Design review of a nanobody against a DSBA-like thioredoxin domain protein

The surface this nanobody covers is a mix of helices and loops, with exposed phenylalanines lying among acidic and basic side chains. It belongs to a DSBA-like thioredoxin domain-containing protein from the Nitrospinae/Tectomicrobia group. All structures and binding outcomes here are computed predictions, not measurements.

Target sequence: MEWLVRLQEKRSDLKVDYKAFVLEQANFGPARGEDWRAWEDQTFPSRDLPPHQAAKCAALQGETQFDKYHVALHRARHQDGKDITSELVLRDIAVEVGLDVDRWEEDMKSGATIPLIAQEHEEAAGQGIFGVPTLDFGEGKPVFVKLEEGDWESEGDEQGLLDAVRATSAERPWLLELKTPESAKLSSASSKKYEKYGMKAR

Starting nanobody, 118 residues: EVQLVESGGGLVQPGGSLTLSCAASGSTSSIRDMAWYRQAPGKKRELVAGILDGDATFYMDSVKGRFTISRDNAKNSVYLQMNSLRAEDTAVYYCAAAGEYDPEDFYWGQGTLVTVSS

The two are predicted to dock like this:
């Protein structure tokens, strides 16, 4: 959600309440059984949970600490290309934003925030939320927004995007779906997804 | 928009080994995780093993220690090395791929048959 973070940096009056959603639970839960939870299975090497835990542990120290951590986490992933599932990277961010690092480490190790992550995930799933990012304006239904990766930069694009999403969702609650056509089923590949898995070791 | 093609299935004796392959093509840049599933006759499709972004792996208890999942990013392929095969491993094996953002970007191959029999 880098574009929303950039918009918040420009607009101090914009309040965003970020909620956790564990995509690994959505992807692998159906085949593992109704009672399986990624955050309860220590044999499952989750890549979604470490950054969620890190940000929520910052939130335990205050709303301002969460906001700083959240911004730094997204910058680390999207601008610096860092592995935000790495404990060292997550700890470096905690140091950078000025957290009580000893307390943050204790909360990470104890799993202090797992119950909150579980609650937020289950609440979102109960509303039919299936993917990230999903925006909820408090009116109408939540809306899933999928952007193609790439460099798009414009001072008006973030606010324009937010306005368009609000206009086609909360303001028009009878509008259930807008879709772009998908590519034909061809053997030729889009290079973006291949680059994530094959060429850039991300 | 993603196509997955499995290969490497066949007939093998108990205790034998096979290597399954799955080649991904199409719009593969949204794929984050890959996994192997299997379906025995008259049974539900079940998860076998997965490989997550960053090459972390997991295995179901029934295959842990006998099967190894790996991937070759240059070939956009995932593999399942199956050792110490047993009769209960007889199934159609399916490759699956999951996207980063949307569980509806969950793709299946057509399957490859593995038969473990004397």
């Amino acid at each position: 959600m880098e574009w929303l973070v950039r918009l918040q940096e420009k607009r101090s009056d914009l309040k965003v309440d970020y909620k956790a959603f564990v995509l690994e639970q959505a992807n692998f839960g159906p085949a593992r059984g109704e009672d399986w939870r990624a955050w309860e299975d220590q044999t499952f090497p989750s890549r979604d949970l470490p950054p969620h835990q890190a940000a929520k542990c910052a939130a335990l120290q205050g709303e301002t600490q969460f906001d700083k951590y959240h911004v730094a986490l997204h910058r680390a992933r999207h601008q610096d290309g860092k592995d935000i599932t790495s404990e060292l990277v997550l700890r470096d961010i905690a140091v950078e934003v000025g957290l009580d690092v000893d307390r943050w480490e204790e909360d990470m190790k104890s799993g202090a925030t797992i119950p909150l992550i579980a609650q937020e995930h289950e609440e979102a799933a109960g509303q039919g939320i299936f993917g990230v990012p999903t925006l909820d304006f408090g009116e109408g239904k939540p809306v899933f927004v999928k952007l193609e990766e790439g460099d798009w930069e414009s001072e008006g694009d973030e606010q324009g995007l937010l306005d368009a999403v609000r206009a086609t969702s909360a303001e028009r609650p009878w509008l259930l779906e807008l879709k772009t056509p998908e590519s034909a089923k061809l053997s030729s590949a889009s290079s973006k997804k291949y680059e994530k898995y094959g060429m850039k070791a991300r | 928009e993603v196509q997955l093609v499995e290969s490497g299935g066949g007939l093998v004796q108990p205790g034998g080994s096979l290597t399954l392959s799955c080649a991904a093509s199409g719009s593969t840049s949204s794929i984050r995780d890959m996994a192997w599933y299997r379906q025995a006759p008259g049974k539900k499709r079940e998860l076998v093993a997965g490989i997550l972004d960053g090459d972390a792996t997991f295995y179901m208890d029934s295959v842990k220690g006998r099967f190894t999942i790996s991937r070759d990013n240059a070939k956009n392929s995932v593999y399942l090395q199956m050792n110490s095969l047993r009769a209960e491993d007889t199934a159609v094996y399916y490759c699956a791929a999951a996207g980063e953002y949307d569980p509806e970007d969950f793709y299946w191959g057509q399957g490859t048959l593995v038969t473990v029999s004397s």

Numbering is sequential along each chain and follows no antibody scheme. At the start, the binder's CDR2 lies against target Phe28 and the loop from Phe44 to Arg47. CDR1 pairs with target Glu24 and Asp48, while CDR3 reaches Phe130, Val132 and Phe144 and forms salt bridges with Arg77 and Lys146. All mutations are in the binder, and each variant is built on and compared with the baseline, the best design so far.

Leu52Phe pushes predicted binding sharply downward. The original leucine, in CDR2, nestles among target Phe28, Phe44, Pro45 and Arg47, whereas the variant has no reliable bound position. Both side chains are hydrophobic, so the likely trouble is the size and shape of the ring.

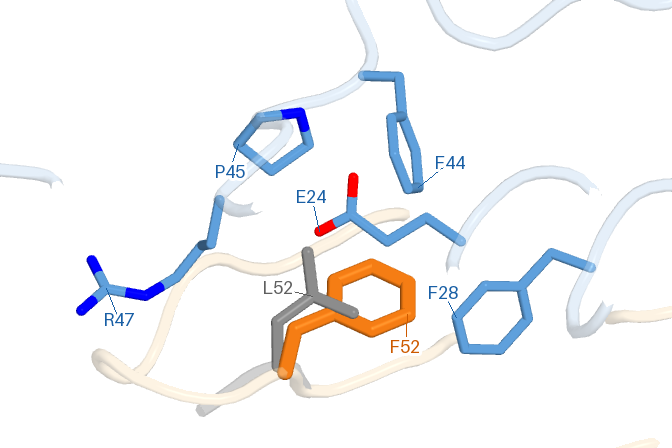
Leu52Phe laid onto the baseline pose, with the old side chain gray, the new one orange, and target Glu24, Phe28, Phe44, Pro45 and Arg47 blue. These views use one predicted model apiece and draw its polar contacts as dashes; the description keeps to bonds found in a majority of the models.

With Ser29Asp, the binder is predicted to perform like the baseline. Neither side chain at this CDR1 position keeps a lasting contact with the target. The pose shifts, but the added charge finds no partner, and serine stays.

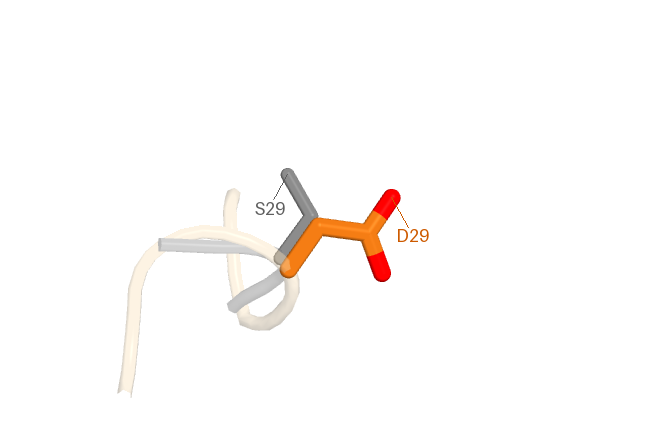
Ser29Asp, with the old binder laid onto the new pose and no target residue near enough to draw.

The Leu52Tyr variant, modelled with the target, is seemingly a much weaker binder. Leucine's fit between target Phe28 and the nearby loop gives way to an uncertain placement. Tyrosine's hydroxyl offers no rescue, which again suggests too little room for an aromatic ring.

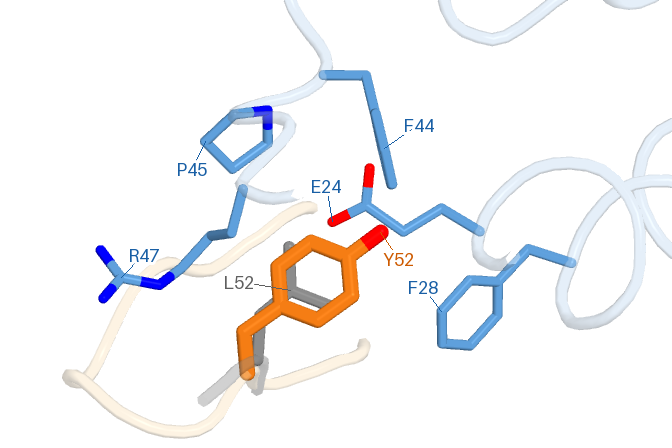
Leu52Tyr laid onto the baseline pose, beside target Phe28, Phe44, Pro45 and Arg47.

Modelling Phe58Glu suggests that it severely impairs binding. This CDR2 phenylalanine rests against target Phe28, Arg32, Phe44 and Pro45, and with glutamate no dependable complex emerges. The mutation probably both removes aromatic packing and puts a charge on a largely nonpolar patch.

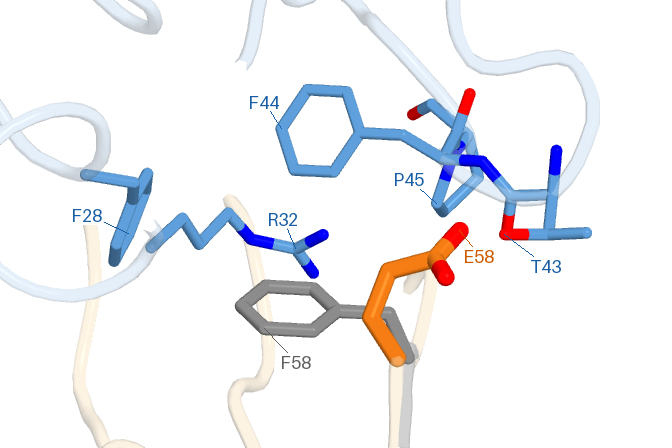
Phe58Glu laid onto the baseline pose, near target Phe28, Arg32, Phe44 and Pro45.

Arg32Met moves predicted binding downward. The binder's Arg32, in CDR1, forms salt bridges with target Glu24 and Asp48, while the methionine variant cannot be placed with confidence. Methionine is long and flexible but uncharged, so it presumably leaves those acids without a partner.

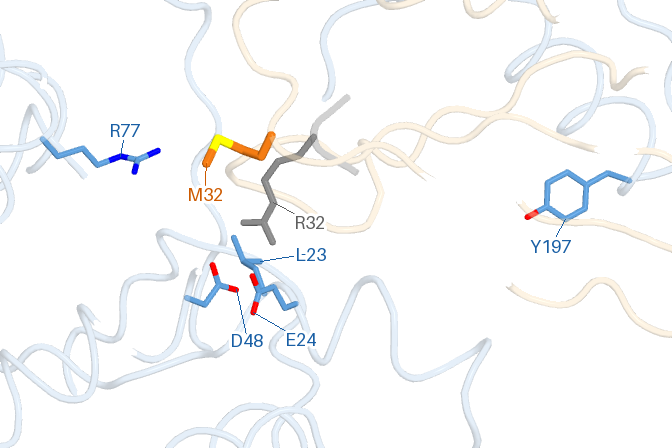
Arg32Met with target Leu23, Glu24, Asp48, Arg77 and Tyr197.

Carrying Leu52Phe and Pro103Ala together, the binder is expected to underperform the baseline. Leucine's CDR2 packing is disturbed, along with the CDR3 proline's contact with target Leu23 and Phe130, and the resulting pose is unreliable. The loss is milder than with Leu52Phe alone, hinting that proline is dispensable, though there are no trustworthy contacts to show why. Neither mutation is kept.

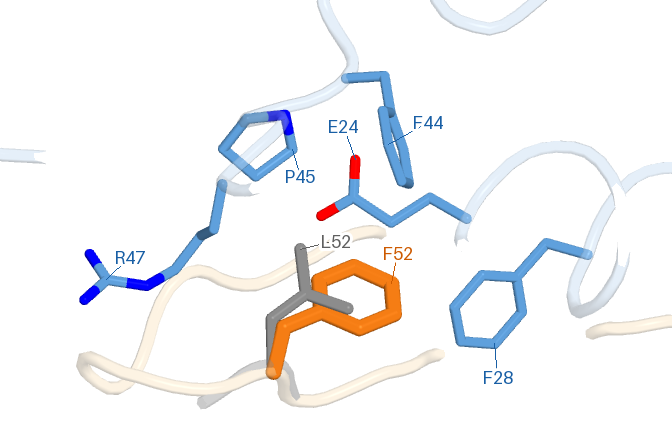
Leu52Phe from the double variant, laid onto the baseline pose near target Phe28, Phe44, Pro45 and Arg47.

The Glu104Leu variant looks like a stronger binder in the model. The CDR3 glutamate has no stable partner, whereas leucine settles against target Phe130 as the pose shifts. Covering an exposed aromatic ring with a nonpolar side chain plausibly explains the gain. Glu104Leu joins the baseline.

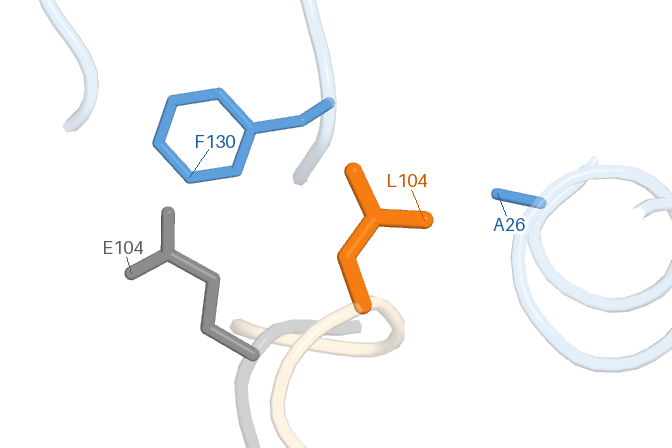
Glu104Leu beside target Ala26 and Phe130.

Modelled on this new baseline, Leu52Phe appears to impair binding badly. Leucine still contacts target Phe28, Phe44, Pro45 and Arg47, and phenylalanine again leaves the complex poorly defined. The extra CDR3 packing apparently cannot compensate.

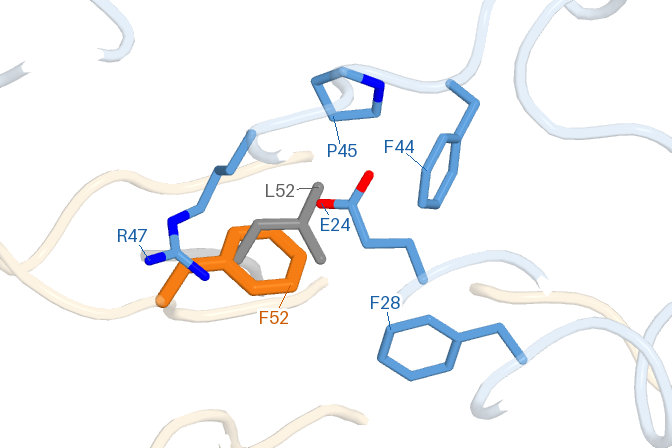
Leu52Phe among target Glu24, Phe28, Phe44, Pro45 and Arg47.

Ala98Gly sends predicted binding steeply down. This CDR3 alanine only grazes target Asn27, and glycine makes no consistent contact. So small a contact hardly explains so large a loss. Glycine may make the base of the loop too flexible to hold its binding shape.

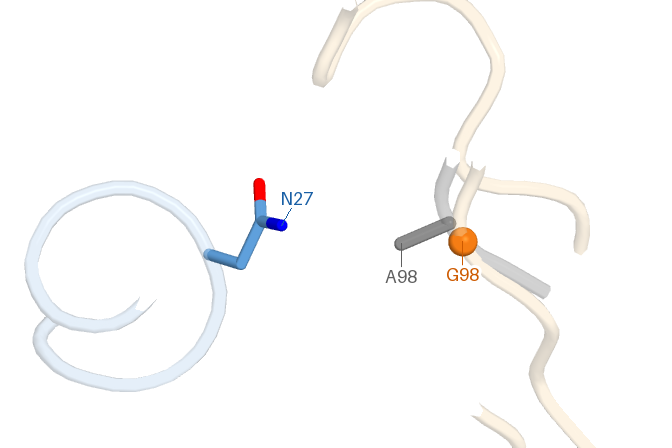
Ala98Gly next to target Asn27.

With Ala56Pro and Pro103Val, the binder is predicted to outperform the baseline. In CDR2, the new proline keeps alanine's contact with target Pro45 and adds Arg47. In CDR3, valine retains the old proline's packing against target Ala26 and Phe130, reaches Met199, and forms a backbone-to-backbone hydrogen bond with Phe130. Unlike proline, valine has a backbone NH to donate, which may be what permits this bond. The pose shifts, and binder Phe58 loses contact with target Arg32. Neither mutation is tested alone, so the gain belongs to the pair, and both carry forward.

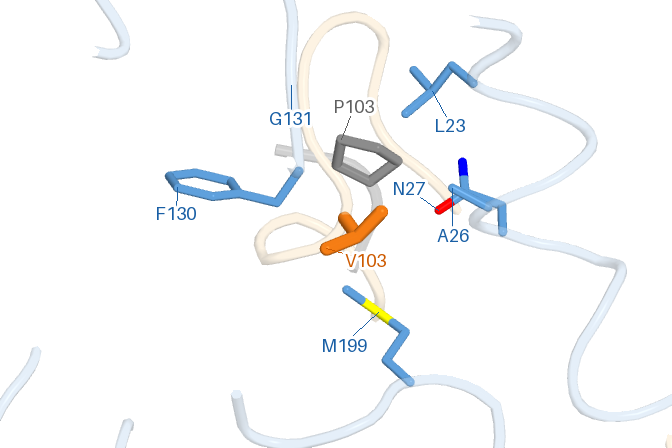
Pro103Val with target Leu23, Ala26, Asn27, Phe130, Gly131 and Met199.

The modelled Arg32Tyr variant is seemingly a far weaker binder. In this baseline, binder Arg32 pairs with target Asp48, and with tyrosine there is no convincing bound arrangement. Two quite different neutral replacements both fare poorly, which points to a need for the positive charge.

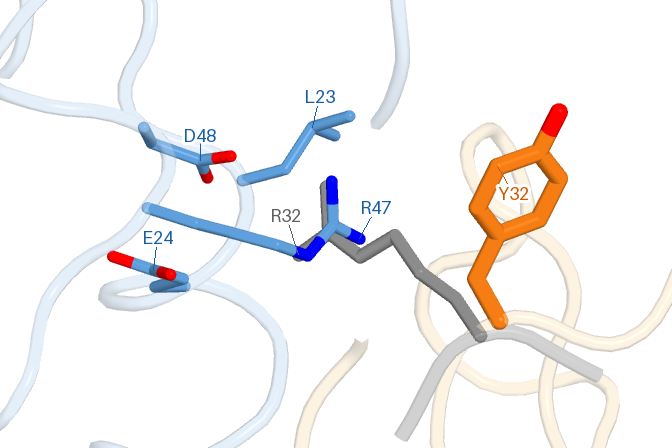
Arg32Tyr near target Leu23, Glu24, Arg47 and Asp48.

When Leu52Phe is modelled with Pro56 and Val103 in place, it appears to weaken binding greatly. Leucine's same four target contacts are once more exchanged for an unresolved pose. The agreement across three baselines suggests a local constraint on shape.

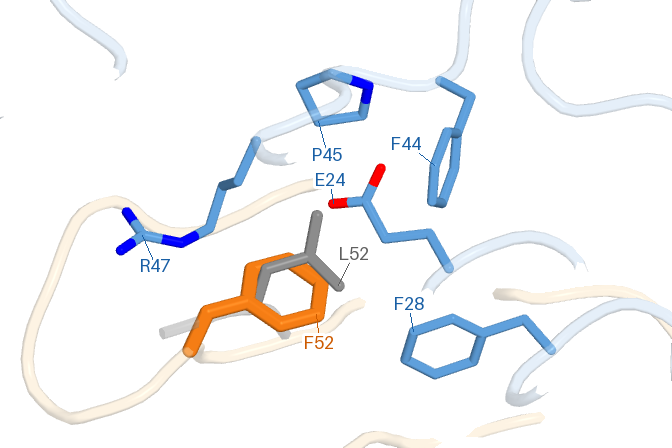
Leu52Phe shown with target Phe28, Phe44, Pro45 and Arg47.

Asp102Ser pushes predicted binding upward. Serine keeps this CDR3 position against target Phe130 and Phe144 but gives up aspartate's salt bridge with Lys146. Elsewhere, binder Asp33 comes close to the like-charged target Glu24, and binder Arg45 loses its packing against target Tyr197. These changes do not explain the gain. Possibly a small neutral residue is easier to bury beside two rings, particularly as binder Asp105 still pairs with target Lys146. The baseline takes on Asp102Ser.

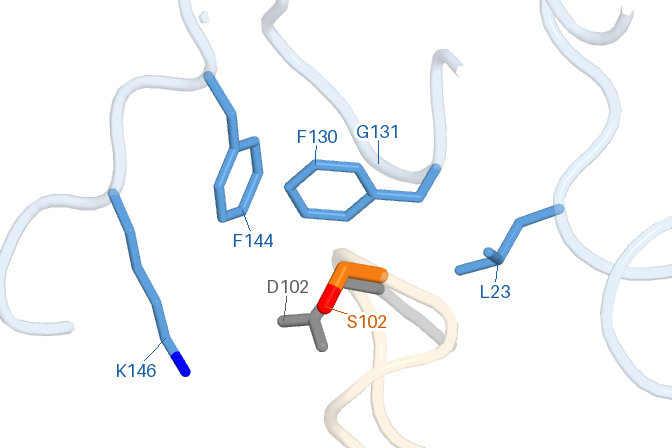
Asp102Ser with target Leu23, Phe130, Gly131, Phe144 and Lys146.

With Ser29Gly, the binder is expected to perform much like the baseline. Serine now just brushes target Glu149, and glycine holds no steady contact. That marginal CDR1 interaction seems to matter little, and the mutation is not adopted.

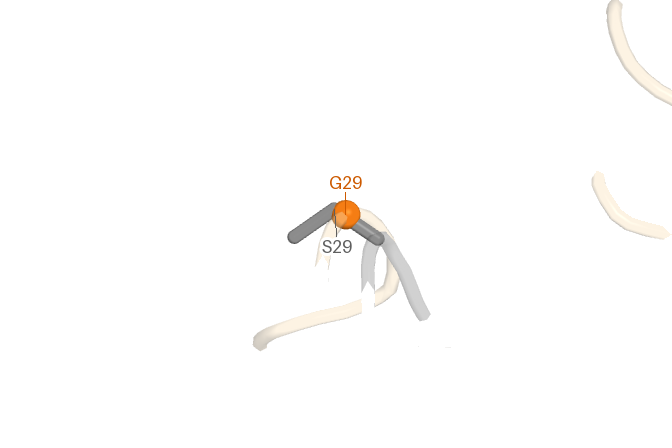
Ser29Gly, with no target residue close enough to show.

The Val103Ile variant, as modelled, is seemingly no different as a binder. Isoleucine reproduces valine's packing against target Ala26 and Phe130 and its backbone hydrogen bond with Phe130. Binder Asp33 is no longer close to target Glu24, but the variant shows no clear overall benefit. The extra carbon apparently adds little, and valine stays.

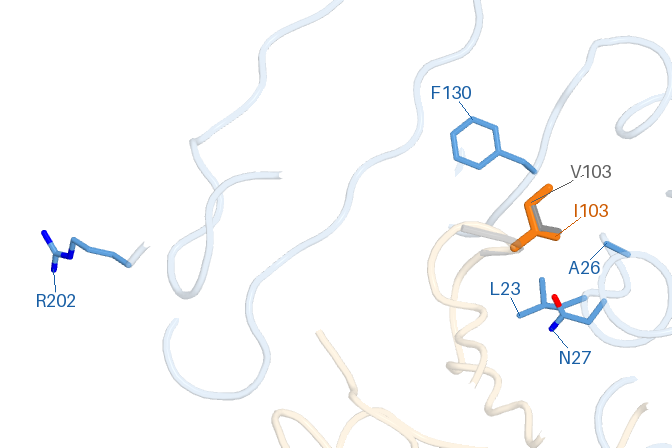
Val103Ile beside target Leu23, Ala26, Asn27, Phe130 and Arg202.

The best design overall carries Ala56Pro, Asp102Ser, Pro103Val and Glu104Leu. It is predicted to bind far better than the starting nanobody, and its interface is modelled with confidence.

Final sequence: EVQLVESGGGLVQPGGSLTLSCAASGSTSSIRDMAWYRQAPGKKRELVAGILDGDPTFYMDSVKGRFTISRDNAKNSVYLQMNSLRAEDTAVYYCAAAGEYSVLDFYWGQGTLVTVSS

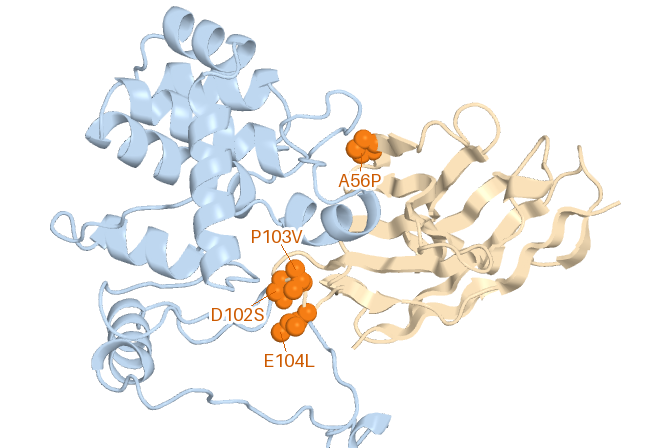
The whole final complex, with the target pale blue, the binder pale orange, and side chains that differ from the start as orange spheres.

The predictions favor a binder that covers two nonpolar patches and pairs with the charges around them. At the patch formed by target Phe28, Phe44 and Pro45, they favor leucine at binder position 52 and phenylalanine at 58, with Pro56 alongside. Around target Phe130, they favor a small neutral residue at binder position 102, valine or isoleucine at 103, and a hydrophobic leucine at 104, although the benefit of Pro56 and Val103 is known only jointly. Binder Arg32 is the preferred partner for target Asp48.

The final model also retains salt bridges from binder Glu100 and Asp105 to target Arg77 and Lys146, and backbone hydrogen bonds from binder Asp53 and Tyr101 to target Arg47 and Val132, none of them tested by mutation. Binder position 29 appears to offer little either way. The predictions argue against an aromatic ring at 52, an acid at 58, a neutral replacement at 32 and glycine at 98.